Designing a minibinder against a Yersinia OmpR/PhoB-type protein

Our target was an OmpR/PhoB-type domain-containing protein from Yersinia, or possibly one domain of it: MLMREECIQLLSDETLTYNELFTLQCSVNKLVIHASQQTVTLSEGQKRLLVALLKGINCKREIISLVWYENHQRISDNNYHQLIFQLRALLQRNNVPGDLIVTVPHYGLKLNESLLSVNNMQPGVLVTKQKKKPSDAAPKRNMNSALNRIYNIGRSFFTS

Our starting design was an 80-residue minibinder with three helices: SGEEEARDRLTRRRAAGFIAVIKREHDAYRAYLEAEGDEGMEEELEELAQGFTQILLHNIRDARPRVRRELARRLRRALQ

Modelled complex:
């Protein structure tokens, strides 16, 4: 549903900052990662994908419209998935948490709200950081915790 | 070739162990959601399953495409 003029406007920012995690220098396709003090060069597609997510554009169809706005009608599902995989891989090898970009099944993508900042975003009343009284089970209250545990364990199954 | 088949068998063996760990984590998250009575439980569980699938596929990125598809299906069946 994004019109061409809307896409041009959405891509016109000079910089976008994502909390304390990184700063996107949109005009020069650079991502400055605060934790590692590294600057990473992005492809135009990778930059536009991050811009989309930072601006709350989460629907697959709209993401495709923004990222490839010059010719989005020719974009296959494979092109879309390869871009997502490439961006995730780039982030992971530069010490950005691998779960920053979350797939929303049958819909699109979103940024992982638990990485935005512990201080901001009280709209996530569905995500609680406060512990309840311990019950017998070790309850898991955060999808990102589950994903992170599995990500960290995976190496032990496939190395050696 | 015999070397490719041996590599496939090793990948399947390692993936089977990993899938079992993933299933336990997914079951724990399901139990949490059931206890909380959250609306949209099935959508959250599907989102988690997709994330787990991507993690598996990353760890077996060097496997042959047929093996990768097979193991992704095994994971999804395990999480149903």
């Amino acid at each position: 549903m994004l019109m061409r003029e809307e896409c041009i406007q959405l891509l016109s920012d000079e910089t976008l900052t994502y909390n304390e995690l990184f700063t996107l220098q949109c005009s020069v396709n650079k991502l400055v990662i605060h934790a590692s003090q590294q600057t990473v060069t992005l492809s135009e597609g990778q930059k536009r994908l991050l811009v989309a997510l930072l601006k709350g554009i989460n629907c697959k169809r709209e993401i495709i419209s923004l990222v490839w706005y010059e010719n989005h009608q020719r974009i296959s599902d494979n092109n879309y998935h390869q871009l997502i995989f490439q961006l995730r891989a780039l982030l992971q090898r530069n010490n950005v948490p691998g779960d920053l970009i979350v797939t929303v099944p049958h819909y699109g993508l979103k940024l992982n709200e638990s990485l935005l900042s512990v201080n901001n975003m009280q709209p996530g009343v569905l995500v609680t950081k406060q512990k309840k009284k311990p019950s017998d089970a070790a309850p898991k209250r955060n999808m990102n915790s589950a994903l992170n545990r599995i990500y960290n364990i995976g190496r032990s199954f496939f190395t050696s | 070739s015999g070397e490719e088949e041996a590599r496939d068998r090793l990948t399947r063996r390692r993936a089977a162990g990993f899938i079992a760990v993933i299933k336990r984590e997914h079951d724990a998250y399901r139990a949490y959601l059931e206890a909380e009575g959250d609306e949209g439980m099935e959508e959250e569980l599907e989102e988690l399953a997709q994330g787990f699938t991507q993690i598996l596929l990353h760890n077996i990125r060097d496997a042959r495409p047929r093996v990768r598809r097979e193991l992704a299906r095994r994971l999804r069946r395990a999480l149903q």

The starting site lay mainly along a helical stretch near the target's C terminus. There the target's M143, L147, I150, F157 and F158 offered a hydrophobic surface to the binder's first two helices, notably F18, Y29, L48, F52 and I55, while binder E25 formed a salt bridge with target R149.

All structures and outcomes here were computed, not measured, and real binding may differ. Each trial made swaps in the best binder so far, which we called the reference, and was judged against it.

Trial 1. Under the swaps E to W at position 44 and Q to F at position 80, predicted binding was far better. In helix 2, E44 had only grazed target M143, whereas tryptophan lay against target P139, K140 and M143, a plausible seat for a broad ring. The pose shifted, and binder Y29 and Y32 gained hydrogen bonds to the target's P139 backbone and N142, respectively. The terminal position 80 made no lasting contact before or after. Both swaps entered the reference.

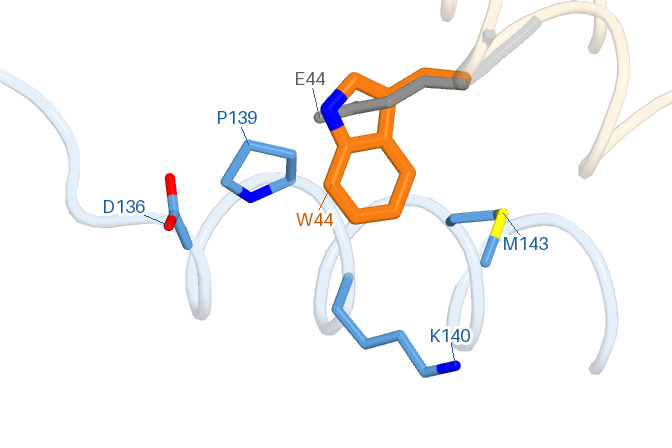
E to W at position 44, with the old side chain gray, the new one orange, and target D136, P139, K140 and M143 blue. Only one of the repeated predictions is pictured each time, with dashes for its possible hydrogen bonds; the discussion ignores those that don't recur across predictions.

Trial 2. Following Y to F at position 29 and L to F at position 48, the target was predicted to be bound far worse than by the reference. In helix 1, F29 stayed against target N142 and M143 but had no hydroxyl to bond with the P139 backbone. In helix 2, F48 added contact with target A146, which binder F52 lost. Either the missing bond or crowding could have been responsible, and the reference stood.

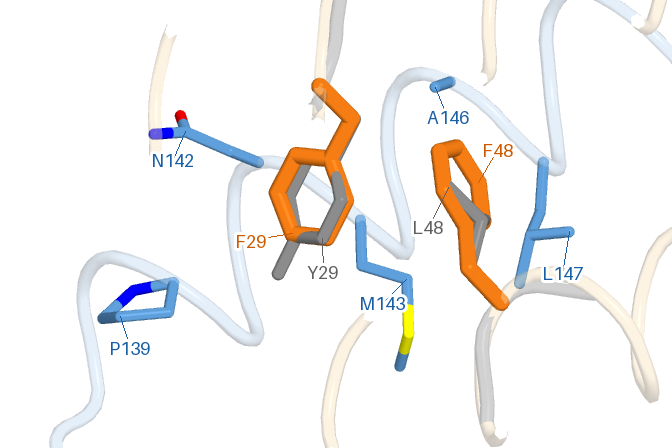
Y to F at position 29 and L to F at position 48, with target P139, N142, M143, A146 and L147.

Trial 3. Swapping A to I at position 15 and F to A at position 52 appeared to impair predicted binding severely. A15 in helix 1 had touched target F158, and F52 in helix 2 had covered target A146, L147 and I150. The variant could not be placed reliably, so a hole left by the missing ring was only a guess at the cause. Neither swap was kept.

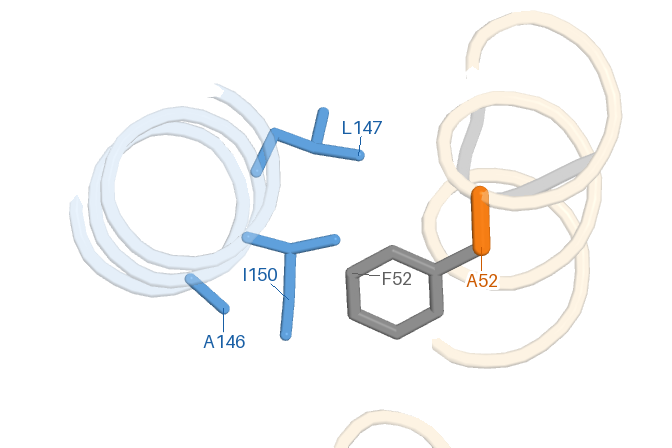
F to A at position 52, laid onto the earlier pose, with target A146, L147 and I150.

Trial 4. The binder was altered by I to A at position 22 and F to M at position 52, and its predicted grip loosened. In helix 1, A22 still reached target I150, but M52 merely brushed target L147 and I150. A smaller residue and a flexible chain probably filled this hydrophobic patch less well. The reference stayed.

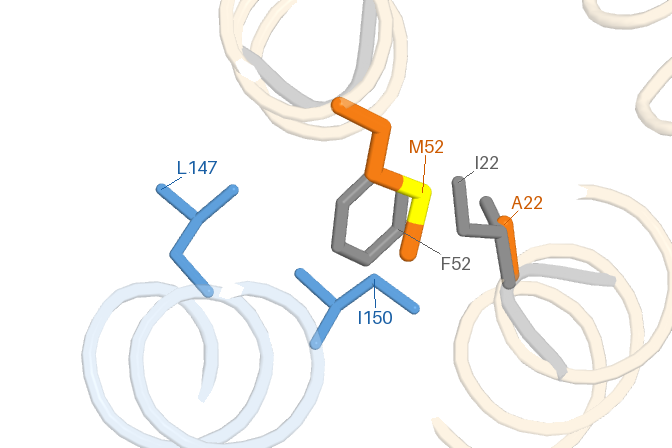
F to M at position 52 and I to A at position 22, with target L147 and I150.

Trial 5. The call for E to L at position 39 and W to I at position 44 was that predicted binding went sharply down. Loop position 39, previously free of the target, now just skimmed its D77. I44 met target H81 instead of the P139, K140 and M143 patch, and binder Y29 and Y32 lost their hydrogen bonds. New links from binder D38 to target K60 and H81 apparently did not compensate, and both swaps were dropped.

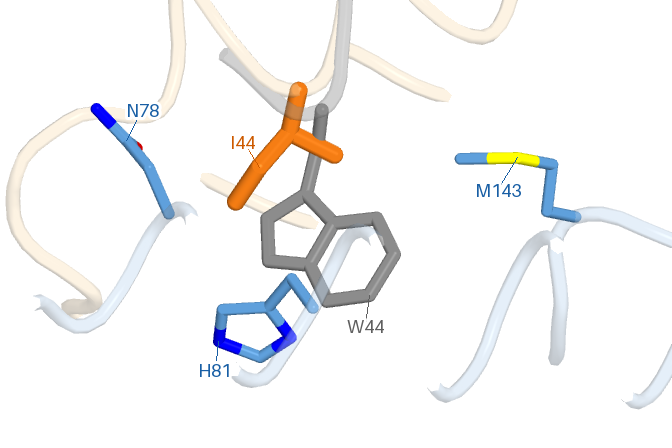
W to I at position 44, with target N78, H81 and M143.

Trial 6. Under G to I at position 17 and E to M at position 25, both in helix 1, computed binding was far worse. G17 had lightly touched target F157, while E25 had paired with target R149 and rested on I150. Methionine could not supply that charge, but without a trustworthy pose the cause remained open. We retained the reference.

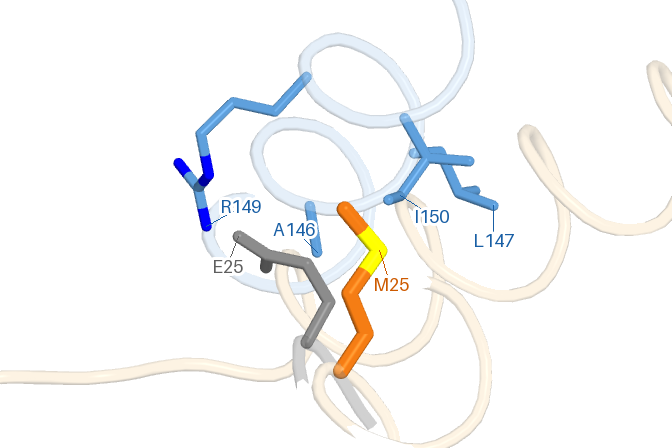
E to M at position 25, laid onto the earlier pose, with target A146, L147, R149 and I150.

Trial 7. Following W to E at position 44 and T to V at position 53, the target was expected to be bound less well. Glutamate kept target M143 but gave up P139 and K140, and binder E47 lost its salt bridge to target K140. Position 53 in helix 2 had no stable contact either way, making the lost ring the likelier cause. Neither swap went forward.

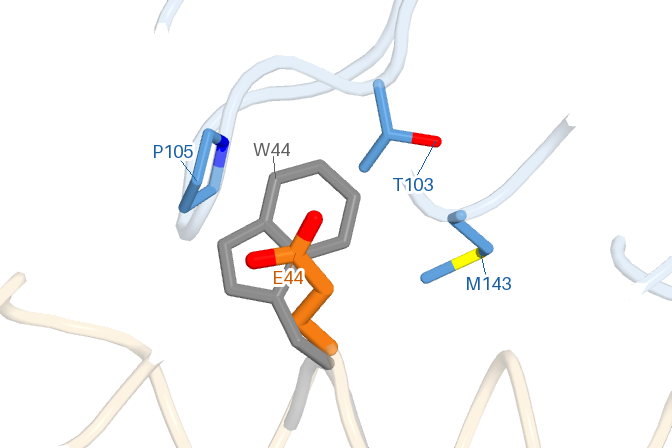
W to E at position 44, with target T103, P105 and M143.

Trial 8. Swapping H to Y at position 26 and G to F at position 40 appeared to improve predicted binding greatly. Neither old residue had engaged the target. Now Y26 in helix 1 met target N78, and F40 in the loop lay along target K131, K132, K133 and P134, whose lysine stems and proline ring could suit an aromatic partner. In the shifted pose, binder D27 hydrogen-bonded to target N78 and binder R30 formed a salt bridge with target D77, taking in a second region. Both swaps joined the reference and shared the credit.

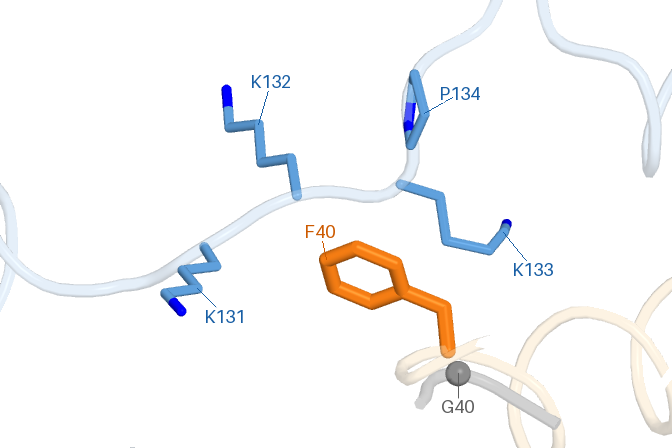
G to F at position 40, with target K131, K132, K133 and P134.

Trial 9. The binder was altered by Y to S at position 32 and E to N at position 34, and its modelled grip weakened. In helix 1, Y32 had touched target P139 and bonded to N142, and E34 had paired with target K60. Neither replacement held a contact. These losses seemingly outweighed any relief from removing a negative charge near target D77, so the reference stood.

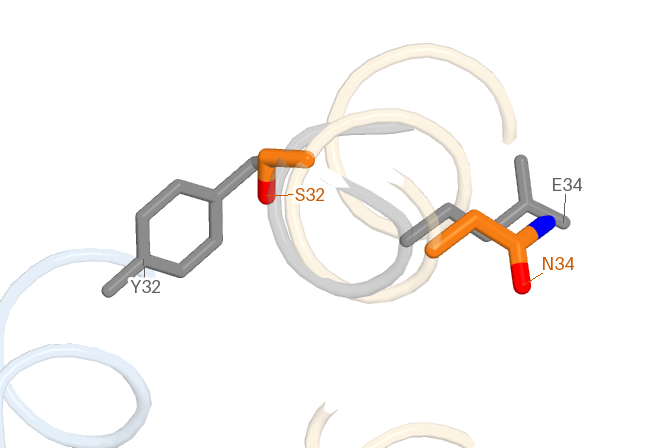
E to N at position 34 and Y to S at position 32, seen close up.

Trial 10. For F to E at position 40 and L to T at position 79, the call was a steep fall in predicted binding. Glutamate found no lasting partner, even though F40 had lain among target lysines. In helix 3, position 79 lost its backbone hydrogen bond to target N78, and binder Y26 and D27 also let go of that residue. Opposite charge alone seemed a poor substitute for packing, and neither swap was kept.

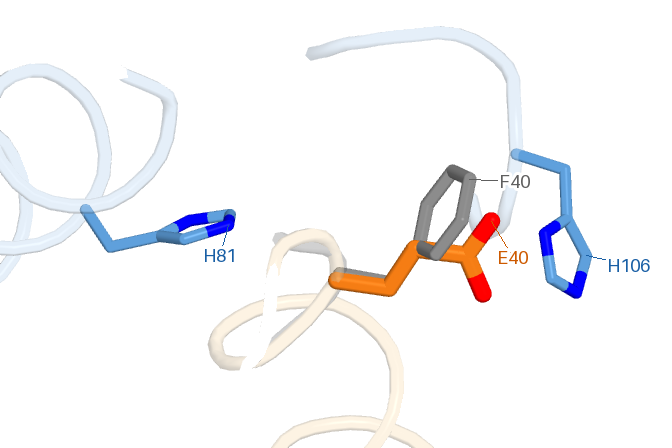
F to E at position 40, with target H81 and H106.

Trial 11. Under R to N at position 30 and E to F at position 43, predicted binding was much worse. From helix 1, R30 had reached target D77, N78 and H81. From helix 2, E43 had touched target F85 and K133 and paired with R88. Both replacements disengaged, probably because asparagine lacked the reach and neither carried the charge for a salt bridge. The reference was unchanged.

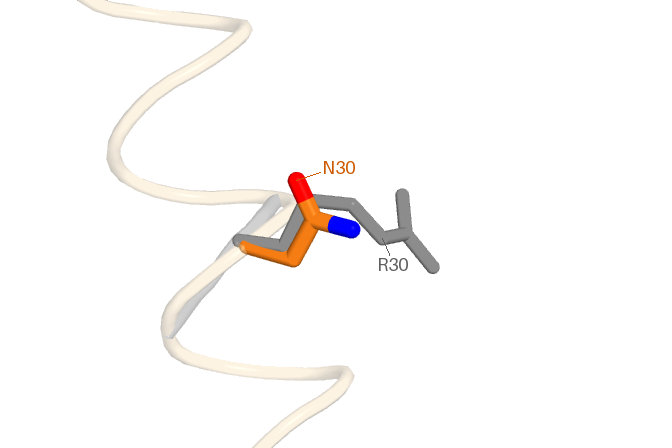
R to N at position 30, seen close up.

Trial 12. Following F to G at position 40 and F to Q at position 80, the target was predicted to be held far less well. Glycine lost the target's K131 to P134 loop. In the reference, F80 had by now come to rest on target Q82, with a backbone bond to N79, and glutamine kept neither contact. Binder Y26 remained but left target N78, suggesting that it could not hold this pose alone. Both reversions were discarded.

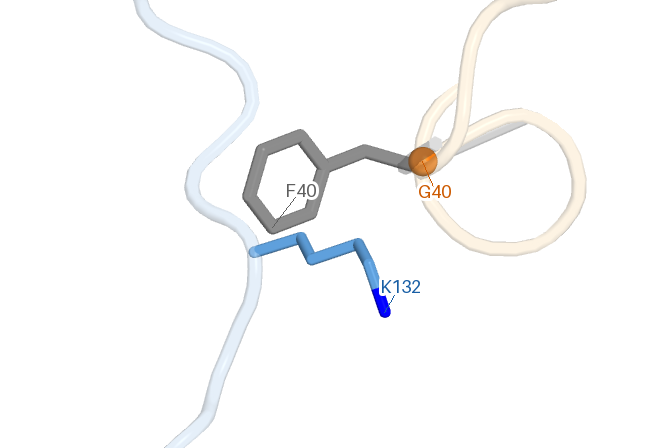
F to G at position 40, with target K132.

Trial 13. Swapping E to D at position 42 and N to A at position 59, both in helix 2, appeared to impair computed binding. E42 had hydrogen-bonded to target H81 and T103, touched I84 and F85, and paired with R88. Aspartate had the same charge but kept none of this, perhaps because it was one carbon shorter. A59 retained target F158 but lost G154. The reference stayed.

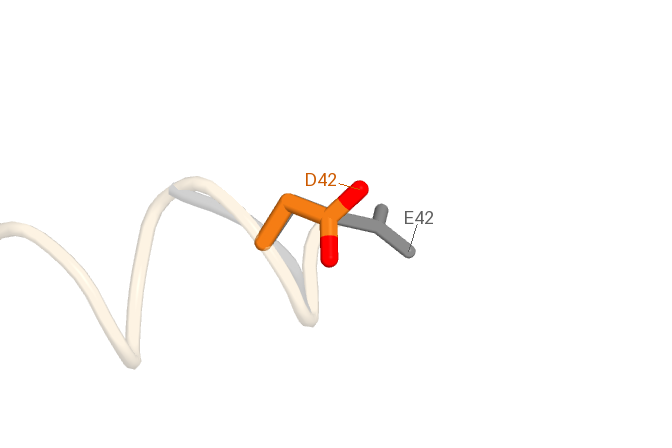
E to D at position 42, seen close up.

Trial 14. The binder was altered by Y to T at position 29 and F to Q at position 80, and its predicted grip loosened greatly. Threonine only grazed target N142 and A146, apparently too short to reproduce tyrosine's bond to the P139 backbone or its packing against M143. Q80 again lost target N79 and Q82. Neither swap was carried forward.

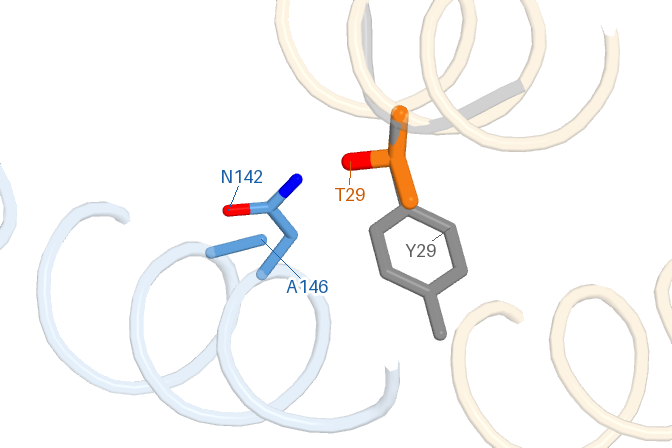
Y to T at position 29, with target N142 and A146.

Trial 15. The call for Y to E at position 29 and R to M at position 30 was that predicted binding went far down. E29 exchanged tyrosine's contacts for a salt bridge with target R141. M30 still lay against target D77 and N78, but without arginine's salt bridge or hydrogen bond. The new charge pair apparently could not repay those losses, and the reference held.

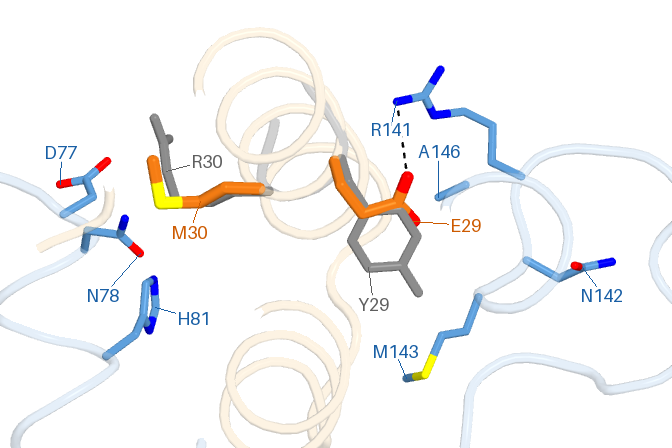
R to M at position 30 and Y to E at position 29, with target residues including D77, N78, R141 and N142.

Trial 16. Under W to E at position 44 and F to Q at position 80, modelled binding was far worse. W44 had spanned target K133, P139, K140 and M143, whereas glutamate scarcely reached M143. Q80 disengaged, and binder D27 and Y29 lost their hydrogen bonds. The pair W44 and F80 thus still seemed to matter with Y26 and F40 present, and it remained in the reference.

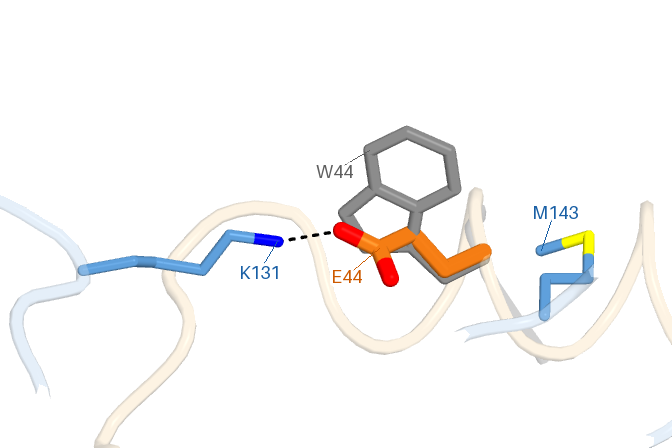
W to E at position 44, with target K131 and M143.

Trial 17. Following D to I at position 27 and E to N at position 47, the target was expected to be bound much more weakly. In helix 1, isoleucine lost the hydrogen bond to target N78. In helix 2, N47 still touched target M143 but gave up the salt bridges to K133 and K140. Acidic side chains probably suited these polar partners better, and neither swap was kept.

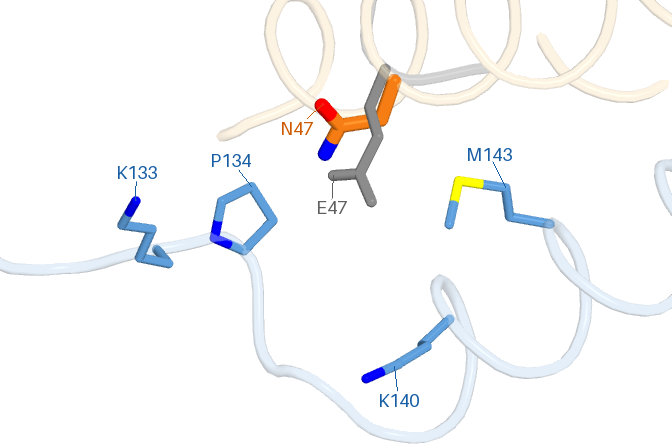
E to N at position 47, with target K133, P134, K140 and M143.

The best design overall came from trial 8. It carried Y26, F40, W44 and F80, had a confidently modelled interface, and was predicted to bind far better than the start.

Its sequence was: SGEEEARDRLTRRRAAGFIAVIKREYDAYRAYLEAEGDEFMEEWLEELAQGFTQILLHNIRDARPRVRRELARRLRRALF

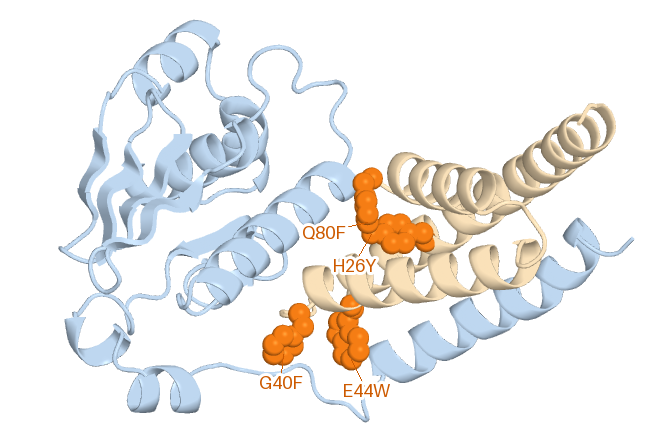
The whole final complex, with the target pale blue, the binder pale orange and the side chains that differ from the start as orange spheres.

So what did this target want from a binder? Because swaps came in pairs, the role of each position remained an inference. Along the target's M143 to F158 surface, the predictions favored a full hydrophobic face, supplied by binder F18, I22, L48, F52 and I55, with an acid at 25 facing target R149. They favored aromatic rings at 40, against the target's lysine-rich loop, and at 44, over its P139, K140 and M143. Tyrosines at 29 and 32 combined packing with hydrogen bonding, while Y26 and F80 reached target N78 and Q82.

At the polar contacts, the predictions favored suitable charge and reach: arginine at 30 for target D77, aspartate at 27 for target N78, and glutamates at 34 for target K60, at 42 and 43 for target R88, and at 47 for target K133 and K140. They argued against shrinking the aromatic residues, removing the hydroxyl at 29 while enlarging 48, shortening or neutralizing the charged partners, and trading a well-seated ring for an acid merely because the target had positive charge nearby.